# Mutating a minibinder against a plant BAH domain-containing protein

Target sequence: MVGRRATEKTEVQDDDNRGKSKKTKVLNETEERRTDEQHNYHSEDDQEFEEGDGAQPIGEVLRVSNDGVEKKKHFKAFEFDRNRFELEDTVLVAPEEGKVKPSVTIIKDIFQTEGGSLMVCTQRFYRPEEAKNKAGGTWESRDARELFYSYHLDEVPANAVMHKCMIHCVPLHKPLLDRRQHPGFIVRKFYDYVEQQVQNLTDKECKYVLPDQHLPKE

Starting binder: MKLKLKRIFRNKNFLDLTEEEQEKLIKEKFGLPGVKIEKKKGYYILKDDKGNLYVYEKGVNIVYIYEIEE

This is the structural model for those sequences.
């Protein structure tokens, strides 16, 4: 079964290395396997997490803070289950009890307590069905990818961070991204969890709240 | 109930498949004959006989595979 253009047979500059392979220690080195595996591999992404030690900070201490109760060491990054996570990454966090979909958040701070526990301060996105509406019930969205940006901060153990994810901020005046070409969540609105109200994000706000996300170029 | 993420699975072809076809692919890939799908707003759930949950979130085209912990 061939799907469509099979694949987008890549247009990579590495075409050049076909046929001139040296005997590398790459596992089995069958000269055509990469092409066939590449076709199949592009249609599927299957990542299994291995059990490992607890989350560990990466790099030197950026700063030390004291909130009057506990001294904390702050870091730029941490590693958990062989995944590296950094400040401002958008990530999936283990589902809250009673839920099966993960929380979607931005990592805003990474710190180690005096007891050695590694913690992450997260800024939460709301799924519309999670956002209470001041008029009653919850909010709805016409696109199943949509999240609301919020200022809601939480602290979670670093080992509750599961995987990076992609979030695109798409102002309302722009068309929605093609989900085949730009997979991931979308954000177009801000949710005020205190007032339980939703507001549209402007272009400037989108750029500011998710600065590391790449909007498609025109 | 506590869930531990074991695996994330994505298949770009899901975007071209019906839910019935997606279910079949998941069942075949993970060996889940006879597992019943529970359909919810925006996602569906499969459960195997080994204590795993397979949750497909439709909008973002991701299957989350969890182990249920006590």
């Amino acid at each position: 079964m061939v799907g469509r253009r099979a694949t987008e047979k890549t247009e990579v500059q590495d075409d050049d290395n076909r046929g001139k392979s040296k005997k590398t220690k790459v596992l089995n080195e069958t000269e055509e396997r990469r092409t066939d595996e590449q076709h199949n591999y592009h249609s599927e992404d299957d990542q299994e997490f291995e059990e490992g030690d607890g989350a560990q900070p990466i790099g030197e201490v950026l700063r030390v803070s004291n909130d009057g109760v506990e001294k904390k060491k702050h870091f730029k990054a941490f590693e958990f289950d062989r995944n590296r996570f950094e400040l401002e990454d958008t990530v999936l966090v283990a589902p809250e009890e009673g839920k099966v979909k993960p929380s979607v958040t931005i990592i805003k701070d990474i710190f180690q307590t005096e007891g050695g526990s590694l913690m992450v301060c997260t800024q939460r996105f709301y799924r519309p069905e999670e956002a209470k509406n001041k008029a009653g019930g919850t909010w709805e969205s016409r696109d199943a990818r949509e999240l609301f940006y919020s200022y809601h901060l939480d602290e979670v153990p670093a080992n509750a961070v599961m995987h990076k994810c992609m979030i695109h901020c798409v102002p309302l005046h722009k068309p929605l991204l093609d989900r085949r070409q730009h997979p991931g969540f979308i954000v177009r609105k801000f949710y005020d969890y205190v007032e339980q109200q939703v507001q549209n994000l402007t272009d400037k706000e989108c750029k500011y709240v998710l600065p590391d996300q790449h909007l498609p170029k025109e | 109930m506590k869930l531990k993420l074991k695996r994330i699975f994505r298949n770009k072809n899901f975007l071209d498949l019906t839910e019935e076809e997606q279910e079949k692919l998941i069942k075949e890939k993970f060996g889940l004959p006879g597992v019943k799908i529970e359909k919810k707003k925006g996602y569906y759930i499969l459960k195997d006989d080994k204590g795993n949950l397979y949750v497909y979130e439709k909008g973002v085209n991701i299957v989350y595979i969890y182990e249920i912990e006590e």

The target was a BAH domain-containing protein from Chenopodiaceae, possibly just one domain of it, and the binder was a 70-residue miniprotein. All structures and binding outcomes here were computed, not measured.

In the starting model, the binder's sheet gathered around a target loop containing Val100, Lys101 and Pro102. Its first helix and a loop met target Arg179 and Arg180, while its first strand and the residues just after it ran along an acidic target stretch from Ser43 to Glu51. Each candidate was made from the best design so far, called the template.

## Arg7Met

Arg7Met was predicted to reduce affinity relative to the template. On the binder's first strand, Arg7 had formed a salt bridge with target Asp46 and rested against Glu48. Methionine found no lasting partner, the binder shifted, and its neighboring residues lost target Phe49 and Glu51. The positive charge may have helped align this strand with the acidic stretch.

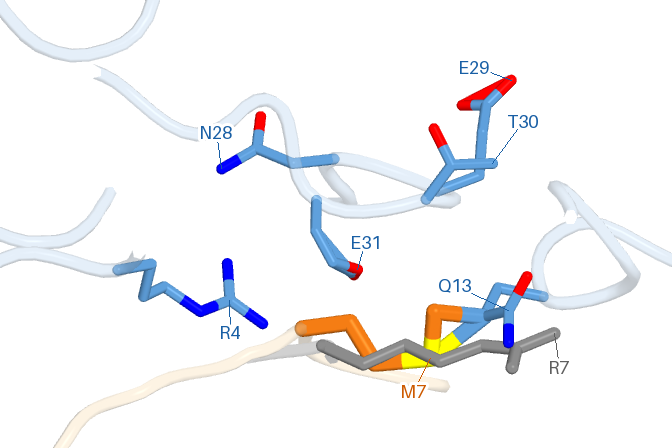
Arg7Met, with the old binder overlaid on the new pose, shows the old side chain in gray, the new one in orange and target residues including Asn28, Glu29 and Thr30 in blue. These views use one predicted model apiece and draw its polar contacts as dashes; the text counts only contacts that most of the models share.

## Tyr64Trp

Tyr64Trp destabilized the modelled complex. The tyrosine, on the binder's last strand, had leaned on target Pro102. Tryptophan kept that contact and also reached target Leu92, so the contacts alone did not explain the decline.

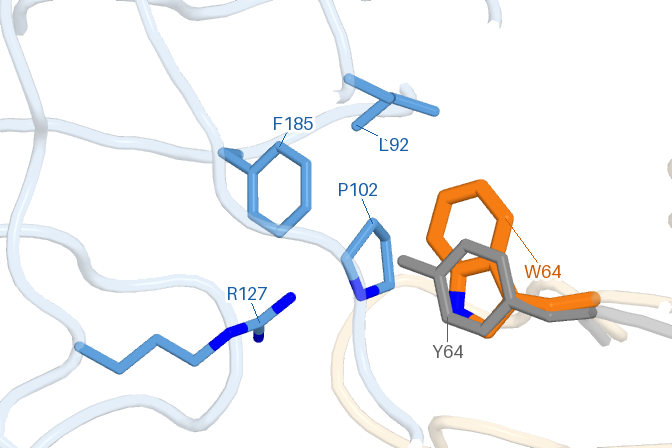
Tyr64Trp is shown with target Leu92, Pro102, Arg127 and Phe185.

## Lys12Tyr/Leu53Trp/Gly59Lys

With Lys12Tyr/Leu53Trp/Gly59Lys, the binder was expected to bind far less strongly. In the template, Lys12 had shared a backbone hydrogen bond with target Ser43, Leu53 had touched target Val100, and the Gly59 backbone had bonded to target Arg179. The candidate could not be placed reliably, leaving its contacts and the responsible mutation unknown.

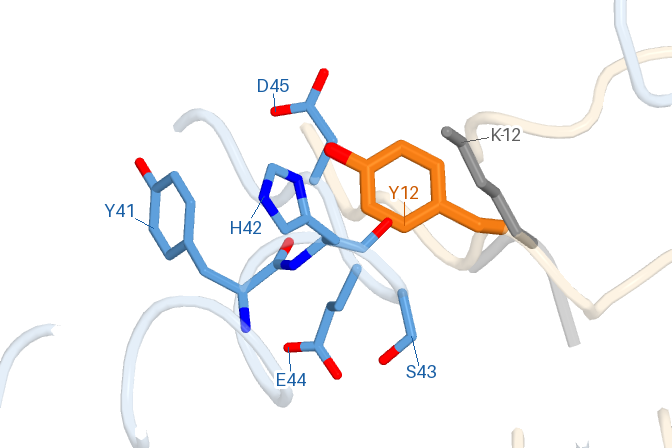
Lys12Tyr is overlaid on the earlier pose beside target Tyr41 through Asp45.

## Leu3Met

The Leu3Met candidate had lower predicted affinity than the template. Methionine retained this first-strand position's contact with target Val100 and added Pro95, but binder Lys58 lost its backbone hydrogen bond to target Arg179. That loss may have outweighed the extra packing.

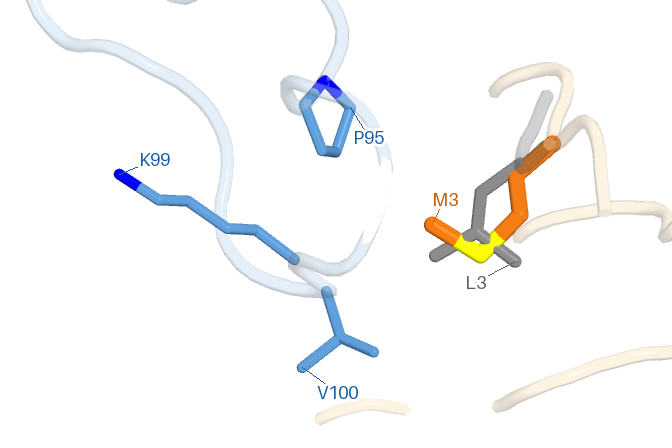
Leu3Met is shown with target Pro95, Lys99 and Val100.

## Leu15Glu

Leu15Glu was predicted to weaken binding. From the binder's first helix, leucine had lain against target Arg179 and Arg180. Glutamate formed a salt bridge with Arg179 but gave up Arg180, the pose moved, and binder Lys58 lost its bond to Arg179. These arginines may have been better served by packing along their hydrocarbon stems than by another opposite charge.

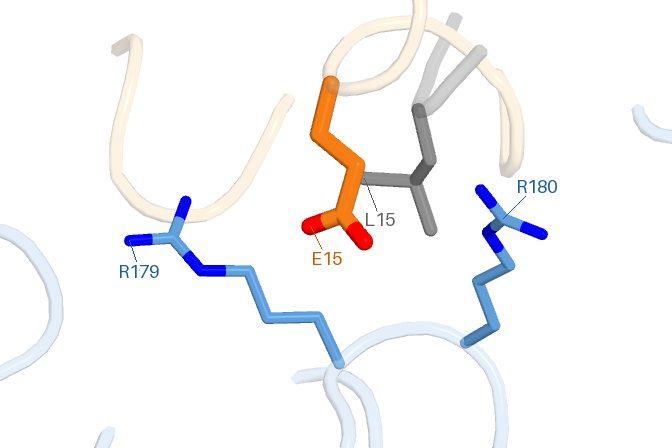
Leu15Glu appears beside target Arg179 and Arg180.

## Arg7Glu/Asn13Phe/Tyr66Arg

Arg7Glu/Asn13Phe/Tyr66Arg greatly destabilized the computed complex. Binder Arg7 had paired with target Asp46, and Asn13 had only grazed target Ser43. Binder Tyr66 had covered target Pro95 and Val100 while hydrogen bonding to the Val100 backbone. No dependable pose emerged. Repulsion from the acidic stretch and loss of the aromatic ring were both plausible causes, but neither was isolated.

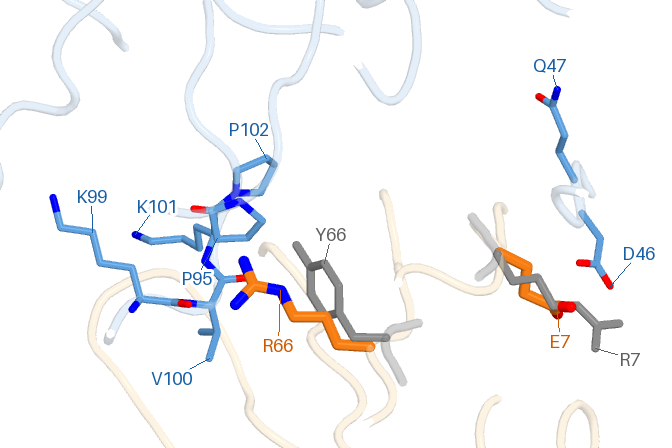
Tyr66Arg and Arg7Glu are overlaid on the earlier pose with target residues including Asp46, Pro95 and Val100.

## Lys29Met

With Lys29Met, the binder was expected to bind about as strongly, and the template stayed unchanged. Lys29, in the binder's second helix, had formed salt bridges with target Glu44 and Asp46. Methionine made no persistent contact, and in the shifted pose the first strand lost contacts with target Phe49 and Glu51. This suggested that some links to the acidic stretch were dispensable.

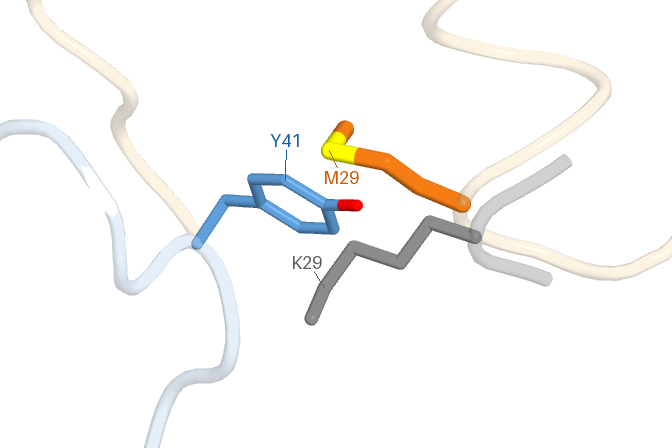
Lys29Met is shown with target Tyr41, with the old binder overlaid on the new pose.

## Leu3Phe

Predicted affinity was lower for Leu3Phe than for the template. Phenylalanine failed to keep leucine's contact with target Val100, the binder moved, and its Lys58 again lost the bond to target Arg179. Together with Leu3Met, this suggested that shape mattered here as well as hydrophobicity.

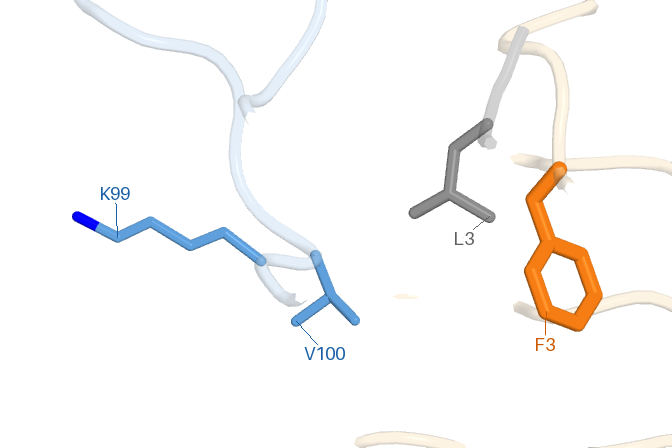
Leu3Phe appears with target Lys99 and Val100.

## Arg10Tyr

Arg10Tyr was predicted to reduce affinity. This binder loop arginine had held target Asp45 through a salt bridge and a backbone hydrogen bond. In the new pose, Tyr10 and binder Lys12 settled against target Pro183, while the first strand lost contacts with target Asp46 and Phe49. The new packing apparently did not compensate.

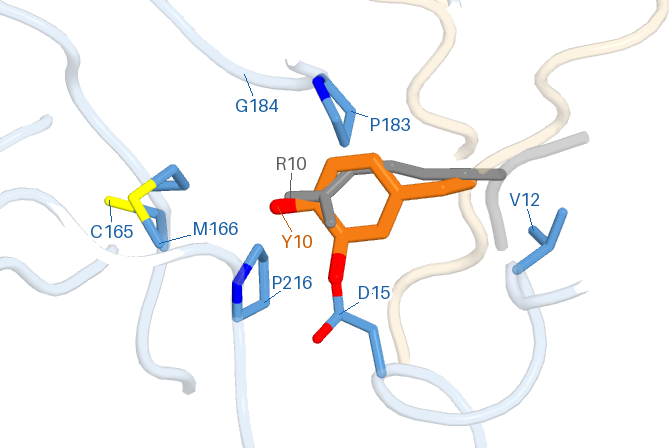
Arg10Tyr is shown with target residues including Pro183 and Gly184, with the old binder overlaid on the new pose.

## Asn11Asp/Leu15His/Ile45Ala

Asn11Asp/Leu15His/Ile45Ala sharply destabilized the modelled complex. Binder His15 still lay against target Arg179 and Arg180, but Asp11 lost a faint contact with target Ser43 and Glu44, and Ala45 no longer reached target Val100. The binder shifted, breaking first-strand bonds to target Asp46, Gln47 and Phe49. Reduced packing or added negative charge could have contributed, though their effects could not be separated.

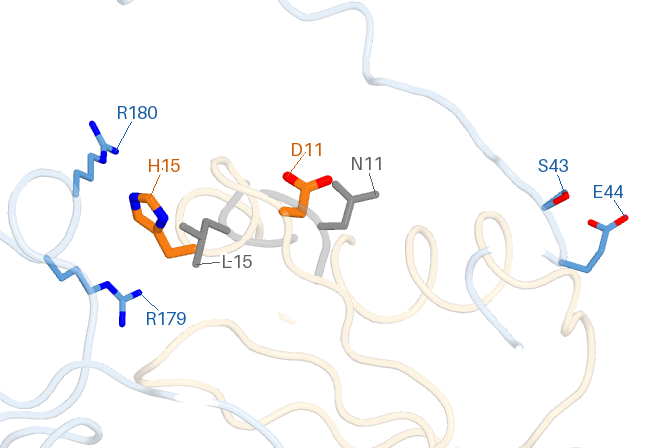
Leu15His and Asn11Asp appear with target Ser43, Glu44, Arg179 and Arg180.

## Ile8Asn

With Ile8Asn, the binder was expected to bind much less strongly. This first-strand isoleucine had nestled against target Phe49 and His163 and shared a backbone hydrogen bond with Gln47. Asparagine offered only a hydrogen bond to His163. Binder Arg10 also lost its salt bridge to target Asp45, and binder Lys12 let go of target Ser43. A polar group seemed a poor substitute for hydrophobic bulk here.

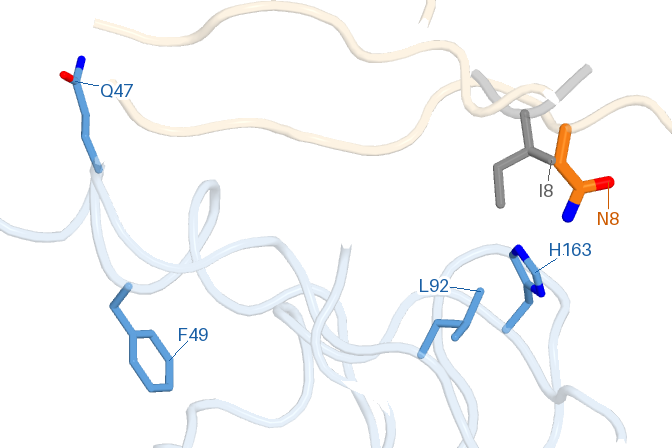
Ile8Asn is shown with target Gln47, Phe49, Leu92 and His163.

## Ile8Leu/Lys12Pro/Gly42Asp

The Ile8Leu/Lys12Pro/Gly42Asp candidate had higher predicted affinity and became the template. Leu8 preserved isoleucine's contacts. Pro12, which has no backbone amide hydrogen, lost the bond to target Ser43 but packed across target Tyr41, His42 and Ser43. In a binder loop where glycine had made no lasting contact, Asp42 formed a salt bridge with target Lys101, although it also approached the like-charged Glu129. No single mutation could be given the credit.

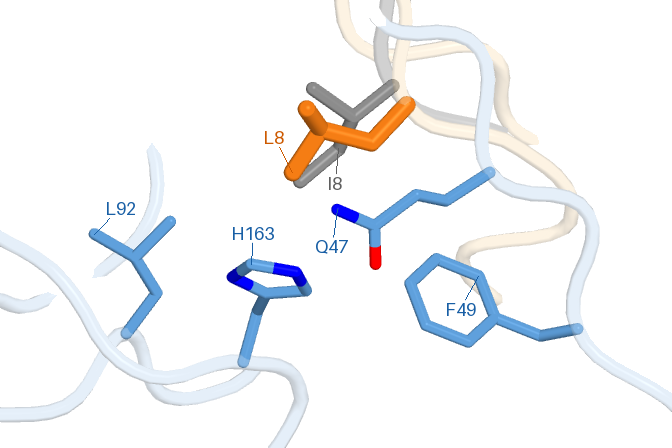
Ile8Leu is shown with target Gln47, Phe49, Leu92 and His163.

## Leu5Tyr

Leu5Tyr was predicted to enhance affinity further and was carried forward into the template. On the first strand, leucine had touched target Phe49 and Met162, whereas tyrosine kept only Met162. As the pose shifted, binder Met1 gained a backbone hydrogen bond with target Gly98, and binder Tyr64 reached Met162. Bonds to target Asp46, Phe49 and Glu51 disappeared. The gain may have come from a closer fit around Gly98 and Met162 at the expense of the acidic stretch.

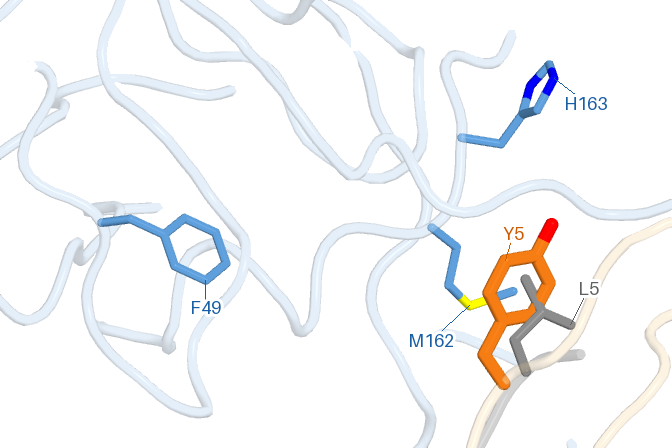
Leu5Tyr appears with target Phe49, Met162 and His163.

## Phe9Trp/Leu15Val/Lys58Pro

Phe9Trp/Leu15Val/Lys58Pro left the computed stability about the same and was not kept. Binder position 9 had no stable contact before or after. Val15 lay against target Arg179 and Arg180 without leucine's backbone bond to Arg180, and Pro58 preserved the backbone bond to Arg179. In the shifted pose, binder Asn61 gained a hydrogen bond to Arg179 while binder Ile45 left target Val100, so gains and losses may have cancelled.

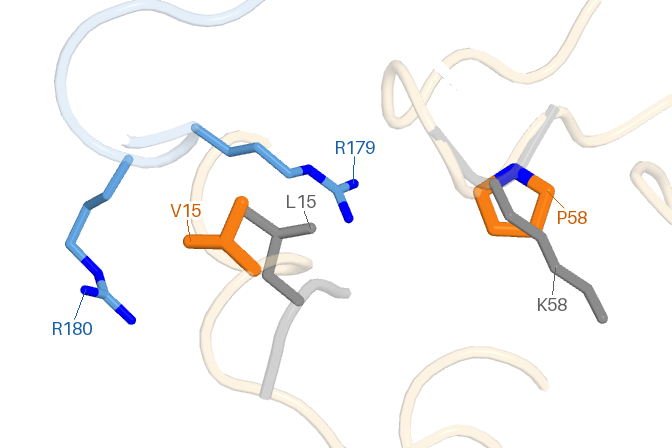
Leu15Val and Lys58Pro appear beside target Arg179 and Arg180.

## Phe9Trp/Leu15Val/Gly59Ala

With Phe9Trp/Leu15Val/Gly59Ala, the binder was expected to bind about as strongly as the template, which was retained. Trp9 again found no partner, and Val15 touched target Arg180 without the backbone bond. Binder Ala59 kept glycine's bond to target Arg179 and added packing against Ala144 and Arg145. The pose moved and binder Ile45 lost target Val100, possibly offsetting that addition.

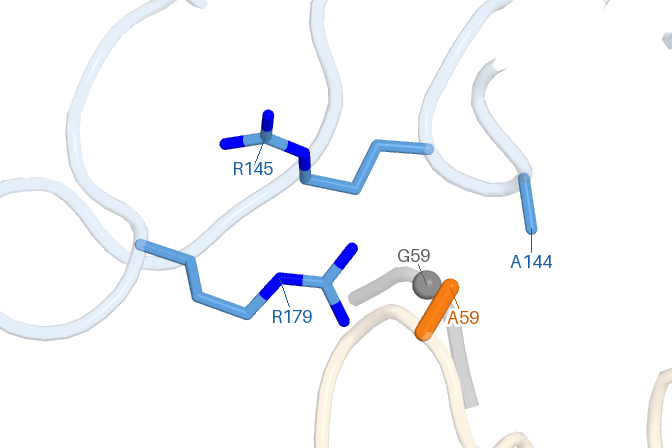
Gly59Ala is shown with target Ala144, Arg145 and Arg179, with the old binder overlaid on the new pose.

## The resulting design

The best design carried Leu5Tyr/Ile8Leu/Lys12Pro/Gly42Asp. It was predicted to bind far better than the starting binder, with a confidently modelled interface.

Final sequence: MKLKYKRLFRNPNFLDLTEEEQEKLIKEKFGLPGVKIEKKKDYYILKDDKGNLYVYEKGVNIVYIYEIEE

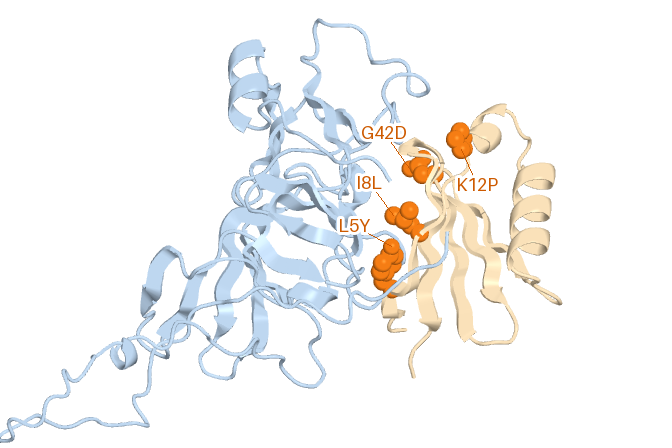
The final complex shows the target in pale blue and the binder in pale orange, with side chains that differ from the start as orange spheres.

## What this target wants from a binder

The predictions favored a hydrophobic cradle for target Val100, built from binder Leu3, Tyr43, Ile45, Val55 and Tyr66. Nearby, they favored tyrosines at binder positions 5 and 64 against target Met162, with Tyr64 also on Pro102, and an aliphatic residue at position 8 against target His163.

At target Arg179 and Arg180, the preferred model combined a nonpolar binder residue 15, a salt bridge from Asp16, and backbone hydrogen bonds from positions 58 and 59, which tolerated proline and alanine respectively in combined mutations. Binder Glu57 paired with target Arg127, and binder Val60 covered target Gly184 and Phe185. Contacts with the acidic stretch were absent from the final interface, as was the Asp42 salt bridge, although replacing binder Arg7 or Arg10 had hurt the starting design.

The predictions argued against asparagine at binder position 8, glutamate at 15, methionine or phenylalanine at 3, and tryptophan at 64. Several of those mutations added a local contact yet lowered predicted affinity, so each was best judged by its effect on the whole interface.